# Nanobody swaps against 8-oxo-dGTP diphosphatase

The target is 8-oxo-dGTP diphosphatase from Bacillota.

Target sequence: MLEVSAAILEQDGKILICQRSASKSCGLLWEFPGGKKEPHETIAQSLVRECQEELGITICKPVFFADVILPDKNLHLNFFKTAIQSGCLTRKEHAAFAWISPDEIGQYTFCPSDQQMLATVSLNALFQPYSSCQDKD

Starting nanobody, numbered sequentially along the chain: QVQLVESGGGLVRTGGSLRLSCAASGSGVRKNPIKWYRQAPGLQREWIATIGQGNTIGYASSVEGRFTGSRENEETVYLYLNNLEPEDTAVYYCEVLDLLTFENYWGQGTQVTVSS

The predicted pose of the binder on its target:
Amino acid sequence: MLEVSAAILEQDGKILICQRSASKSCGLLWEFPGGKKEPHETIAQSLVRECQEELGITICKPVFFADVILPDKNLHLNFFKTAIQSGCLTRKEHAAFAWISPDEIGQYTFCPSDQQMLATVSLNALFQPYSSCQDKD
Amino acid sequence: QVQLVESGGGLVRTGGSLRLSCAASGSGVRKNPIKWYRQAPGLQREWIATIGQGNTIGYASSVEGRFTGSRENEETVYLYLNNLEPEDTAVYYCEVLDLLTFENYWGQGTQVTVSS
């Protein structure tokens, strides 16, 4: 099964969502950023790498939050809570970014796997502040 | 039950214009982004535009500036084809993702033929 990581980045009571490029599968739908695990890394290491590659940021230690299994797609998505440790968001692959509050989440249409995760978690848990970030390194 | 219907194709001279429409019905596909593709004889299907909710639209570089998309309502989008050239001759298809079943649906296509 293909292992995929995704980041729930929290900042000041908001979380980051990303709009997929129009040309991609699920184009212009919204997602949590991440990507496929490579053979020689852990799922958490893959998320650190993907956030650097796709967003231009270094993230704090990821903490597992939830997962979604899509057997028909041979896909396992692993969602982690984290925060920006350093760097500034750079749009490299996505059509747009949005920092959203709990009352805004219903304004967006998400990719199927992300929507499935959102349907199974509490909104309070999703927006819980991330407090484990170390200021340096 | 999901149904996708393209219409608006036809024969037009170089420099002419057409309006294509795509209607996607079904509870899992309302409001969803609708993607436009085209397939010329002997070539692979080519993505050309995605029309999302509101004002969000993306275009392939090959049609940007000449083609304009718009959403009429939750089920229907238009693709305005302007300044058409013979290389735009193709069958034009739309595609939508059903968010309840995670399946993609395609229309039957509408033929656009651009003559000199």

All structures and binding outcomes here are predictions drawn from modelled interfaces, not measurements.

## Across the three CDR loops

Problem 1. How does the starting nanobody fare with P33T+T50Y+G52F in CDR1 and CDR2?

Solution. It comes out behind in the prediction, with no reliable pose. Originally, binder Pro33 rests on target Leu28 and Leu29, while binder Thr50 packs against target Ala22 and Leu28 and hydrogen-bonds to the Ala22 backbone. Binder Gly52 just grazes Leu28. Two new aromatic rings may crowd this patch, though no single swap can be blamed.

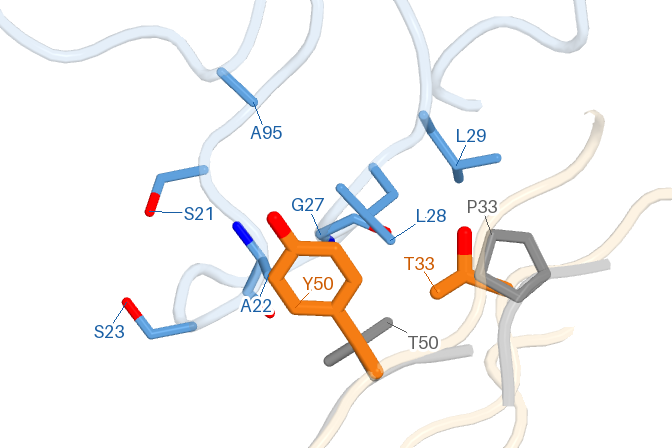
T50Y and P33T overlaid on the earlier pose near target Ala22, Leu28 and Leu29, with old side chains gray, new ones orange and target residues blue. Here and below, any dashes link polar atoms that lie close in one sampled model; a bond that most other predictions lack is treated as absent in the text.

Problem 2. The start remains the current lead. What does G58T+L97V do to it?

Solution. The pair is predicted to be harmful, and the model cannot place the binder confidently. In the lead, CDR3 Leu97 packs against target Pro112, and CDR2 Gly58 skims target Ala22 and Leu28. Valine may fall short of the proline, or threonine may need more room than glycine leaves.

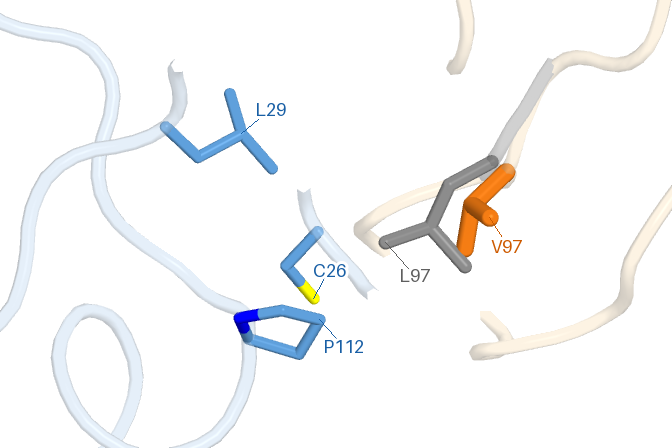
L97V overlaid on the earlier pose, with target Cys26, Leu29 and Pro112.

Problem 3. What happens with G54F alone, in CDR2?

Solution. This round comes out behind in the prediction. Binder Gly54 has no steady partner on the target, and the variant has no trustworthy pose, so the contacts do not explain the loss.

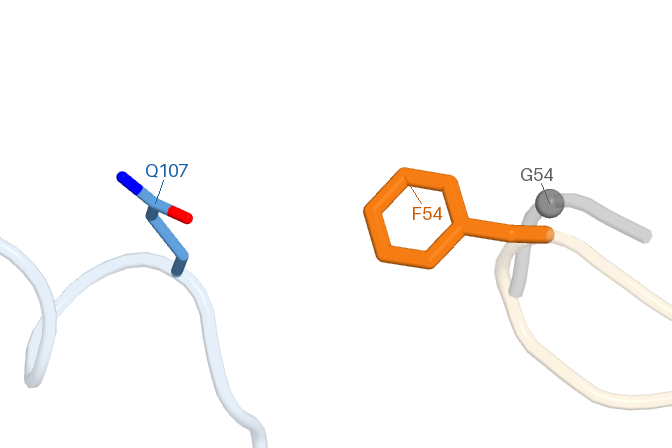
G54F overlaid on the earlier pose, beside target Gln107.

Problem 4. How does K35Q+G52S+L97R, one swap in each CDR, compare with the current lead?

Solution. The prediction puts it behind, without a settled pose. In the lead, binder Lys35 hydrogen-bonds to the backbone of target Lys24, which a shorter glutamine might not reach. Arginine also brings charge to a nonpolar contact with target Pro112, and serine adds bulk near target Leu28. Any of these could contribute.

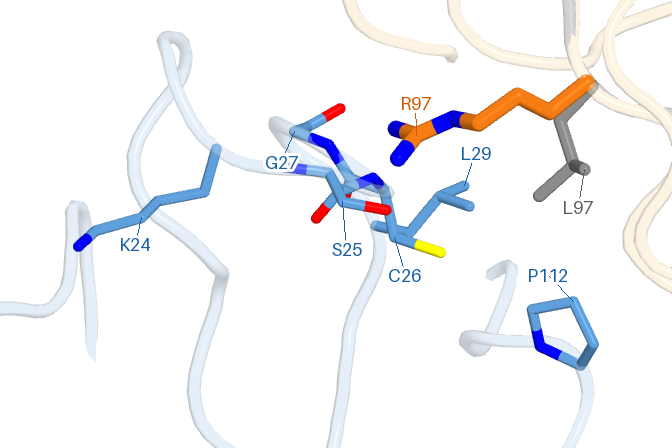
L97R overlaid on the earlier pose, near target Cys26, Leu29 and Pro112.

Problem 5. What is the effect of N32K in CDR1?

Solution. It is predicted to be harmful, leaving the binding pose uncertain. Binder Asn32 only brushes target Thr109, too faint a contact to explain why a longer, charged side chain does worse.

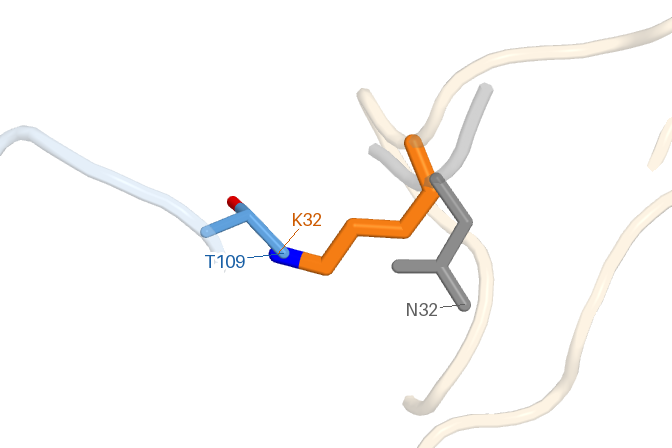
N32K beside target Thr109.

Problem 6. Where does I57L+L97N land?

Solution. It lands behind the current lead in the prediction and yields no dependable pose. CDR2 Ile57 has only a glancing contact with target Leu28. The polar amide of Asn97 seems the likelier problem, as a poor substitute for leucine against target Pro112, but this round cannot separate the swaps.

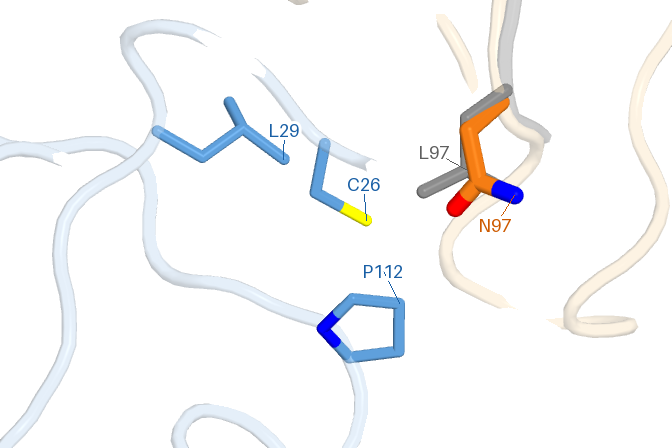
L97N with target Cys26, Leu29 and Pro112.

Problem 7. What follows from G52P+L97A?

Solution. Together they are predicted to be harmful, and no clear pose emerges. Alanine removes most of the binder side chain that meets target Pro112. Proline, replacing the glycine near target Leu28, may also force an awkward backbone shape on CDR2.

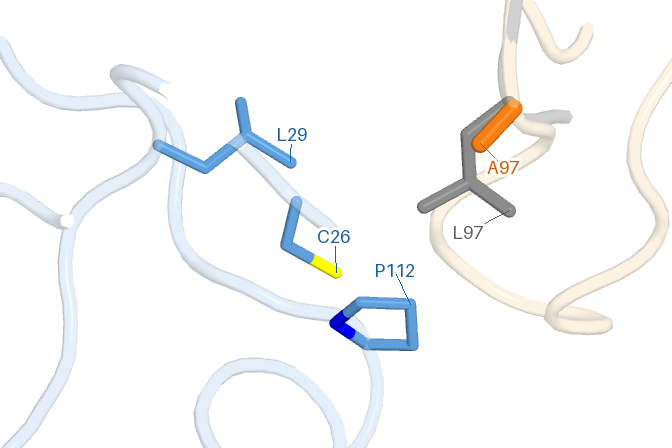
L97A overlaid on the earlier pose, near target Cys26, Leu29 and Pro112.

Problem 8. How does the nanobody respond to K35I+T50D?

Solution. The variant falls behind in the prediction and lacks a credible pose. Both swaps replace binder residues that hydrogen-bond to the target backbone, at Lys24 and Ala22. Isoleucine's side chain cannot make such a bond, and aspartate trades threonine's hydroxyl and methyl groups for a charge, so both anchors are plausibly weakened.

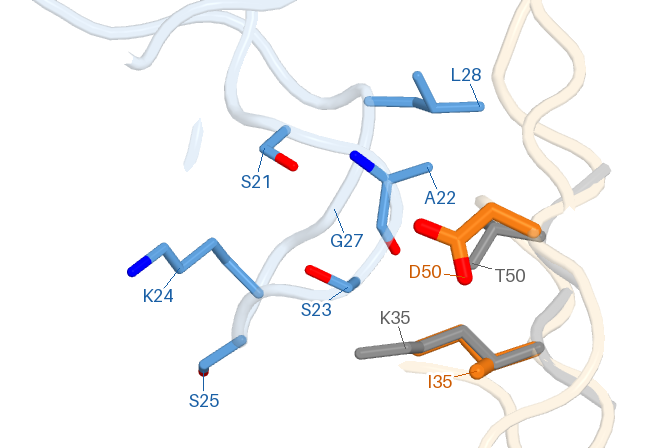
T50D and K35I overlaid on the earlier pose, with target Ala22, Lys24 and Leu28.

Problem 9. What does L97F do by itself?

Solution. Phenylalanine here is predicted to be harmful, with no firm pose. Because this swap stands alone, it suggests that hydrophobicity is not enough: the space beside target Pro112 appears to suit leucine's size and shape. The rounds with smaller or polar replacements agree, although each carries other swaps.

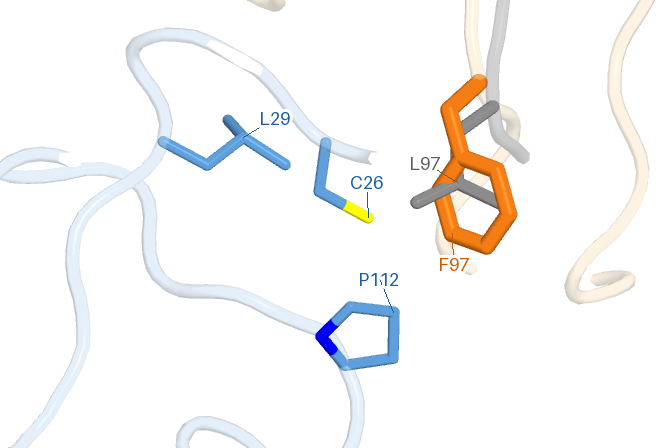
L97F among target Cys26, Leu29 and Pro112.

Problem 10. How does P33S+T50V fare?

Solution. It comes out behind in the prediction, again with an unreliable pose. Valine resembles threonine but lacks the hydroxyl for bonding to the backbone of target Ala22. Serine offers less nonpolar surface than proline to target Leu28 and Leu29. Either loss could matter.

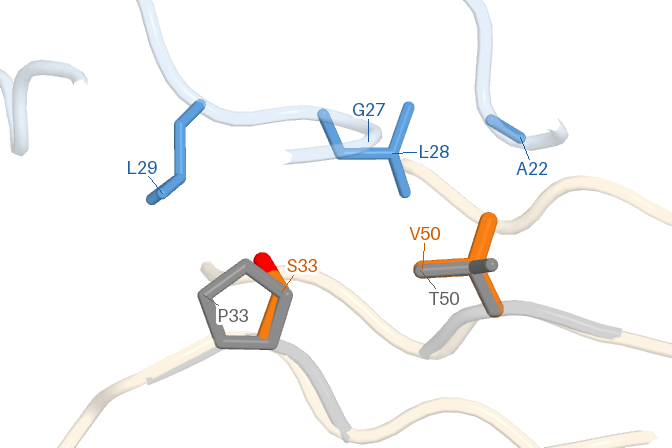
T50V and P33S overlaid on the earlier pose, near target Ala22, Leu28 and Leu29.

Problem 11. What is the result of N104D, late in CDR3?

Solution. The swap is predicted to be harmless, leaving the outcome about level. Neither side chain makes a lasting target contact, so the new charge presumably has little to act on. It is not carried forward.

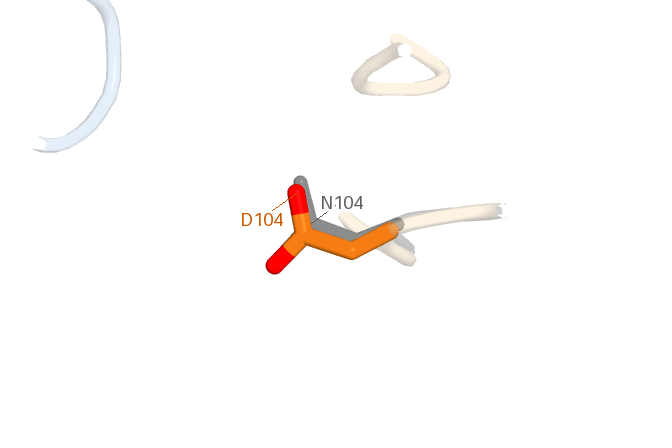
N104D, with no target residue near enough to draw.

Problem 12. How does I51Y+L99I compare with the current lead, still the starting design?

Solution. The prediction places it behind and offers no convincing pose. In the lead, CDR2 Ile51 hardly meets target Leu28, while CDR3 Leu99 packs against target Pro112. The bulky tyrosine might distort CDR2, or isoleucine might alter CDR3 packing; their effects cannot be told apart here.

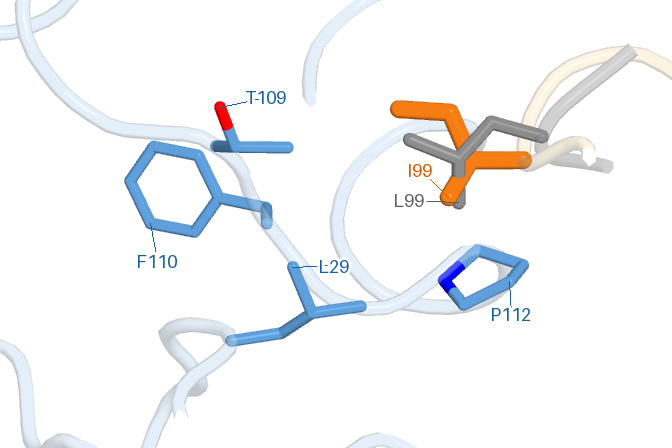
L99I with target Leu29, Thr109, Phe110 and Pro112.

## The turn of CDR2

Problem 13. What do the neighbouring swaps N55G+T56E+I57T produce?

Solution. They come out ahead in the prediction, and this variant becomes the current lead. Binder Glu56 keeps threonine's packing on target Leu28 and adds a hydrogen bond to target Gln19, a good partner for a carboxylate. Position 55 stays out of steady contact, and position 57 loses its faint touch on Leu28. Unchanged binder Gln53 gains a hydrogen bond to target Thr109, hinting that the loop has resettled. The credit belongs to the trio.

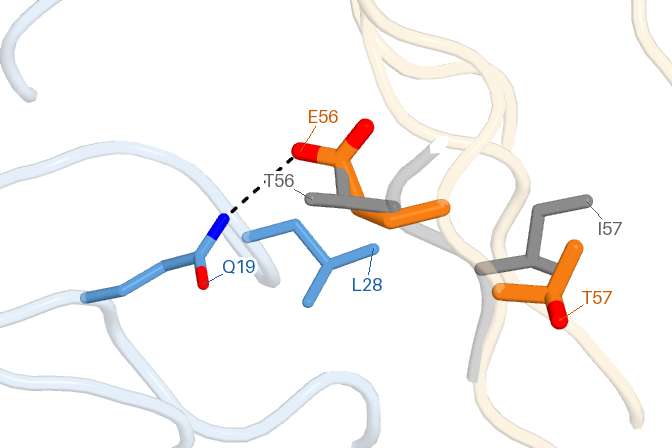
T56E and I57T with target Gln19 and Leu28.

Problem 14. What does G54F do in this new lead?

Solution. It comes out far ahead in the prediction and is carried forward. Where glycine had no stable contact, the binder's phenyl ring packs against target Tyr108. Binder Gln53 also packs on Tyr108 and gains hydrogen bonds to the backbone of target Gln107 and Thr109.

The same swap is unfavorable in round 3, so its value depends on the swaps at positions 55 to 57. One possibility is that Gly55 gives the turn the flexibility to position the ring.

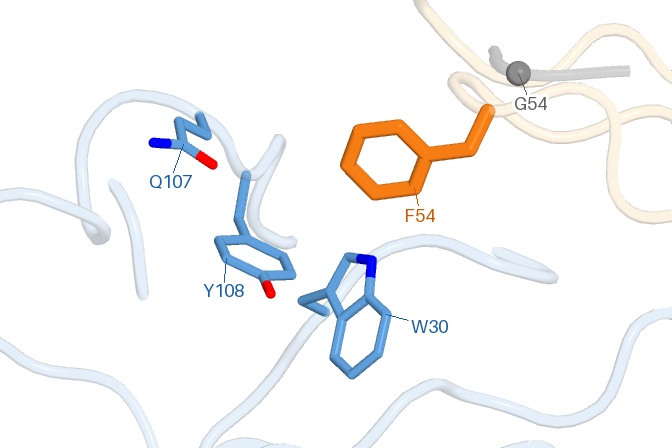
G54F with target Trp30, Gln107 and Tyr108.

Problem 15. With Phe54 in place, how does T57Y fare?

Solution. It is predicted to be very harmful, and Thr57 stays. In these models both threonine and tyrosine merely graze target Leu28, so the ring adds no useful packing. Elsewhere, the backbone of binder Leu99 loses a hydrogen bond that the current lead makes to target Gln115. That suggests a small shift in the interface, but hardly explains so large a drop.

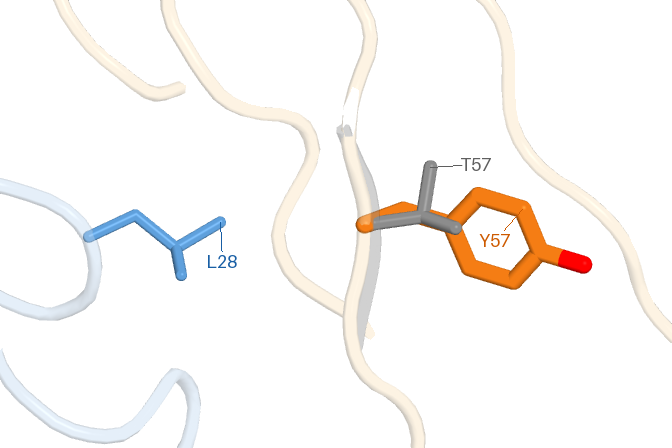
T57Y beside target Leu28.

## CDR3 near target Pro112

Problem 16. What comes of L99E?

Solution. Glutamate comes out behind in the prediction and is dropped. Binder Leu99 packs on target Pro112 and makes that backbone bond to Gln115; Glu99 loses both and leans on target Thr109. Binder Phe102 picks up contacts with target Leu70 and Lys73, apparently without compensating. A charge probably suits this largely nonpolar patch poorly.

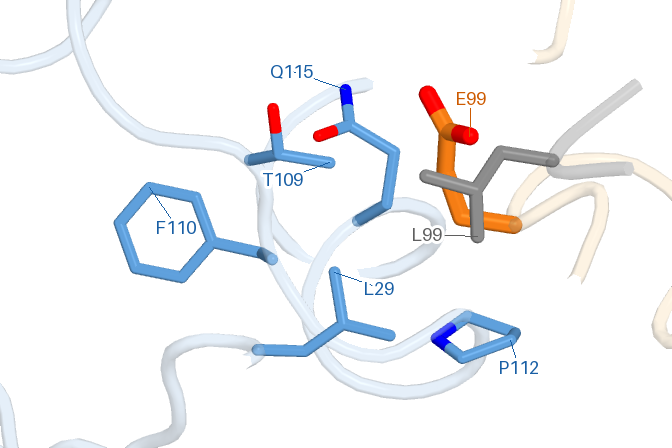
L99E near target Leu29, Thr109, Pro112 and Gln115.

Problem 17. How does L99I+F102Y compare with the current lead?

Solution. The pair is predicted to be helpful and joins the lead. Binder Ile99 also gives up target Pro112 and Gln115, but packs against Leu29 and Thr109 with a nonpolar side chain. Binder Phe102 had touched target Pro112 and Gln116; Tyr102 keeps Pro112, exchanges Gln116 for Leu70 and Lys73, and hydrogen-bonds to Lys73 through its own backbone. Binder Phe54 now reaches target Trp30 too.

Broader packing may explain the gain. L99I is also part of the unfavorable pair in round 12, and neither swap is tested alone.

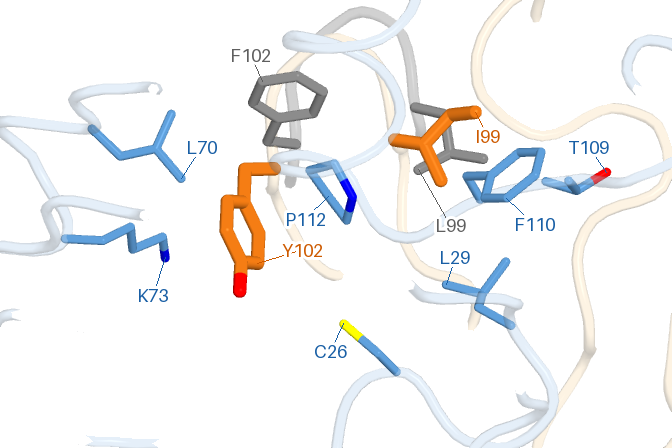
L99I and F102Y with target Leu29, Leu70, Lys73, Thr109 and Pro112.

## The strands flanking CDR2

Problem 18. What is the outcome of T50F+G52N+G58A?

Solution. The variant comes out far behind in the prediction, and its pose changes. Binder position 50 leaves target Ala22 and Leu28, losing its hydrogen bond, and Phe50 packs on target Ile105, Gly106 and Leu123 instead. Binder Asn52 skims target Val121, Ser122 and Leu123, while binder Ala58 meets target Asp103. All three swaps add bulk, which the original site may be unable to accommodate.

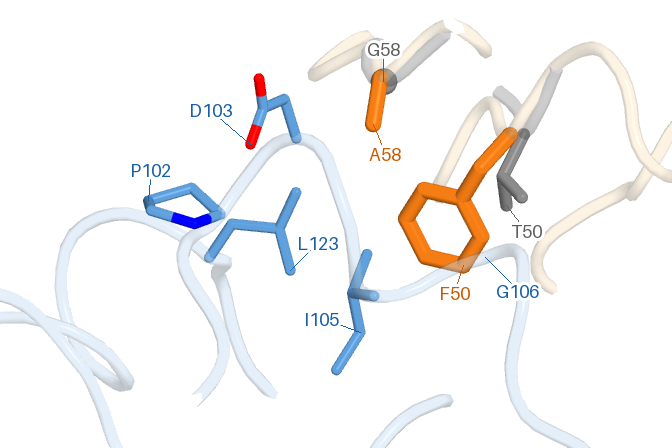
T50F and G58A, with the old binder overlaid on the new pose near target Asp103, Ile105, Gly106 and Leu123.

## The interface as a whole

The best design is the lead from round 17, carrying G54F+N55G+T56E+I57T+L99I+F102Y. It comes out far ahead of the start in the prediction, with a confidently modelled interface.

Final nanobody: QVQLVESGGGLVRTGGSLRLSCAASGSGVRKNPIKWYRQAPGLQREWIATIGQFGETGYASSVEGRFTGSRENEETVYLYLNNLEPEDTAVYYCEVLDILTYENYWGQGTQVTVSS

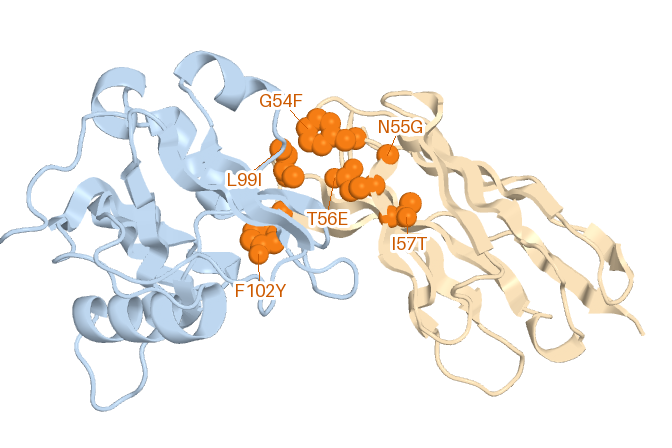
The whole final complex, with the target pale blue, the binder pale orange and side chains that differ from the start as orange spheres.

Along the target loop from Ala22 to Leu29, the predictions favor the original binder residues. Pro33 covers Leu28 and Leu29, framework Trp47 rests on Ala22 and Ser23, and Lys35 and the compact Thr50 supply hydrogen bonds to the target backbone.

In CDR2, they favor polar Gln53 bonding to target Gln107 and Thr109, an aromatic ring at 54 against target Trp30 and Tyr108, and Glu56 reaching target Gln19. The ring helps only in the design that also has Gly55, Glu56 and Thr57.

In CDR3, they favor leucine at 97 against target Pro112, a nonpolar side chain at 99 against target Leu29 and Thr109, and tyrosine at 102 spanning target Leu70, Lys73 and Pro112.

The predictions disfavor binder swaps such as lysine at 32, tyrosine at 57, phenylalanine at 97 and glutamate at 99. They also counsel against replacing Pro33, Lys35 or Thr50, or enlarging Gly52 and Gly58, though that evidence comes only from combined swaps.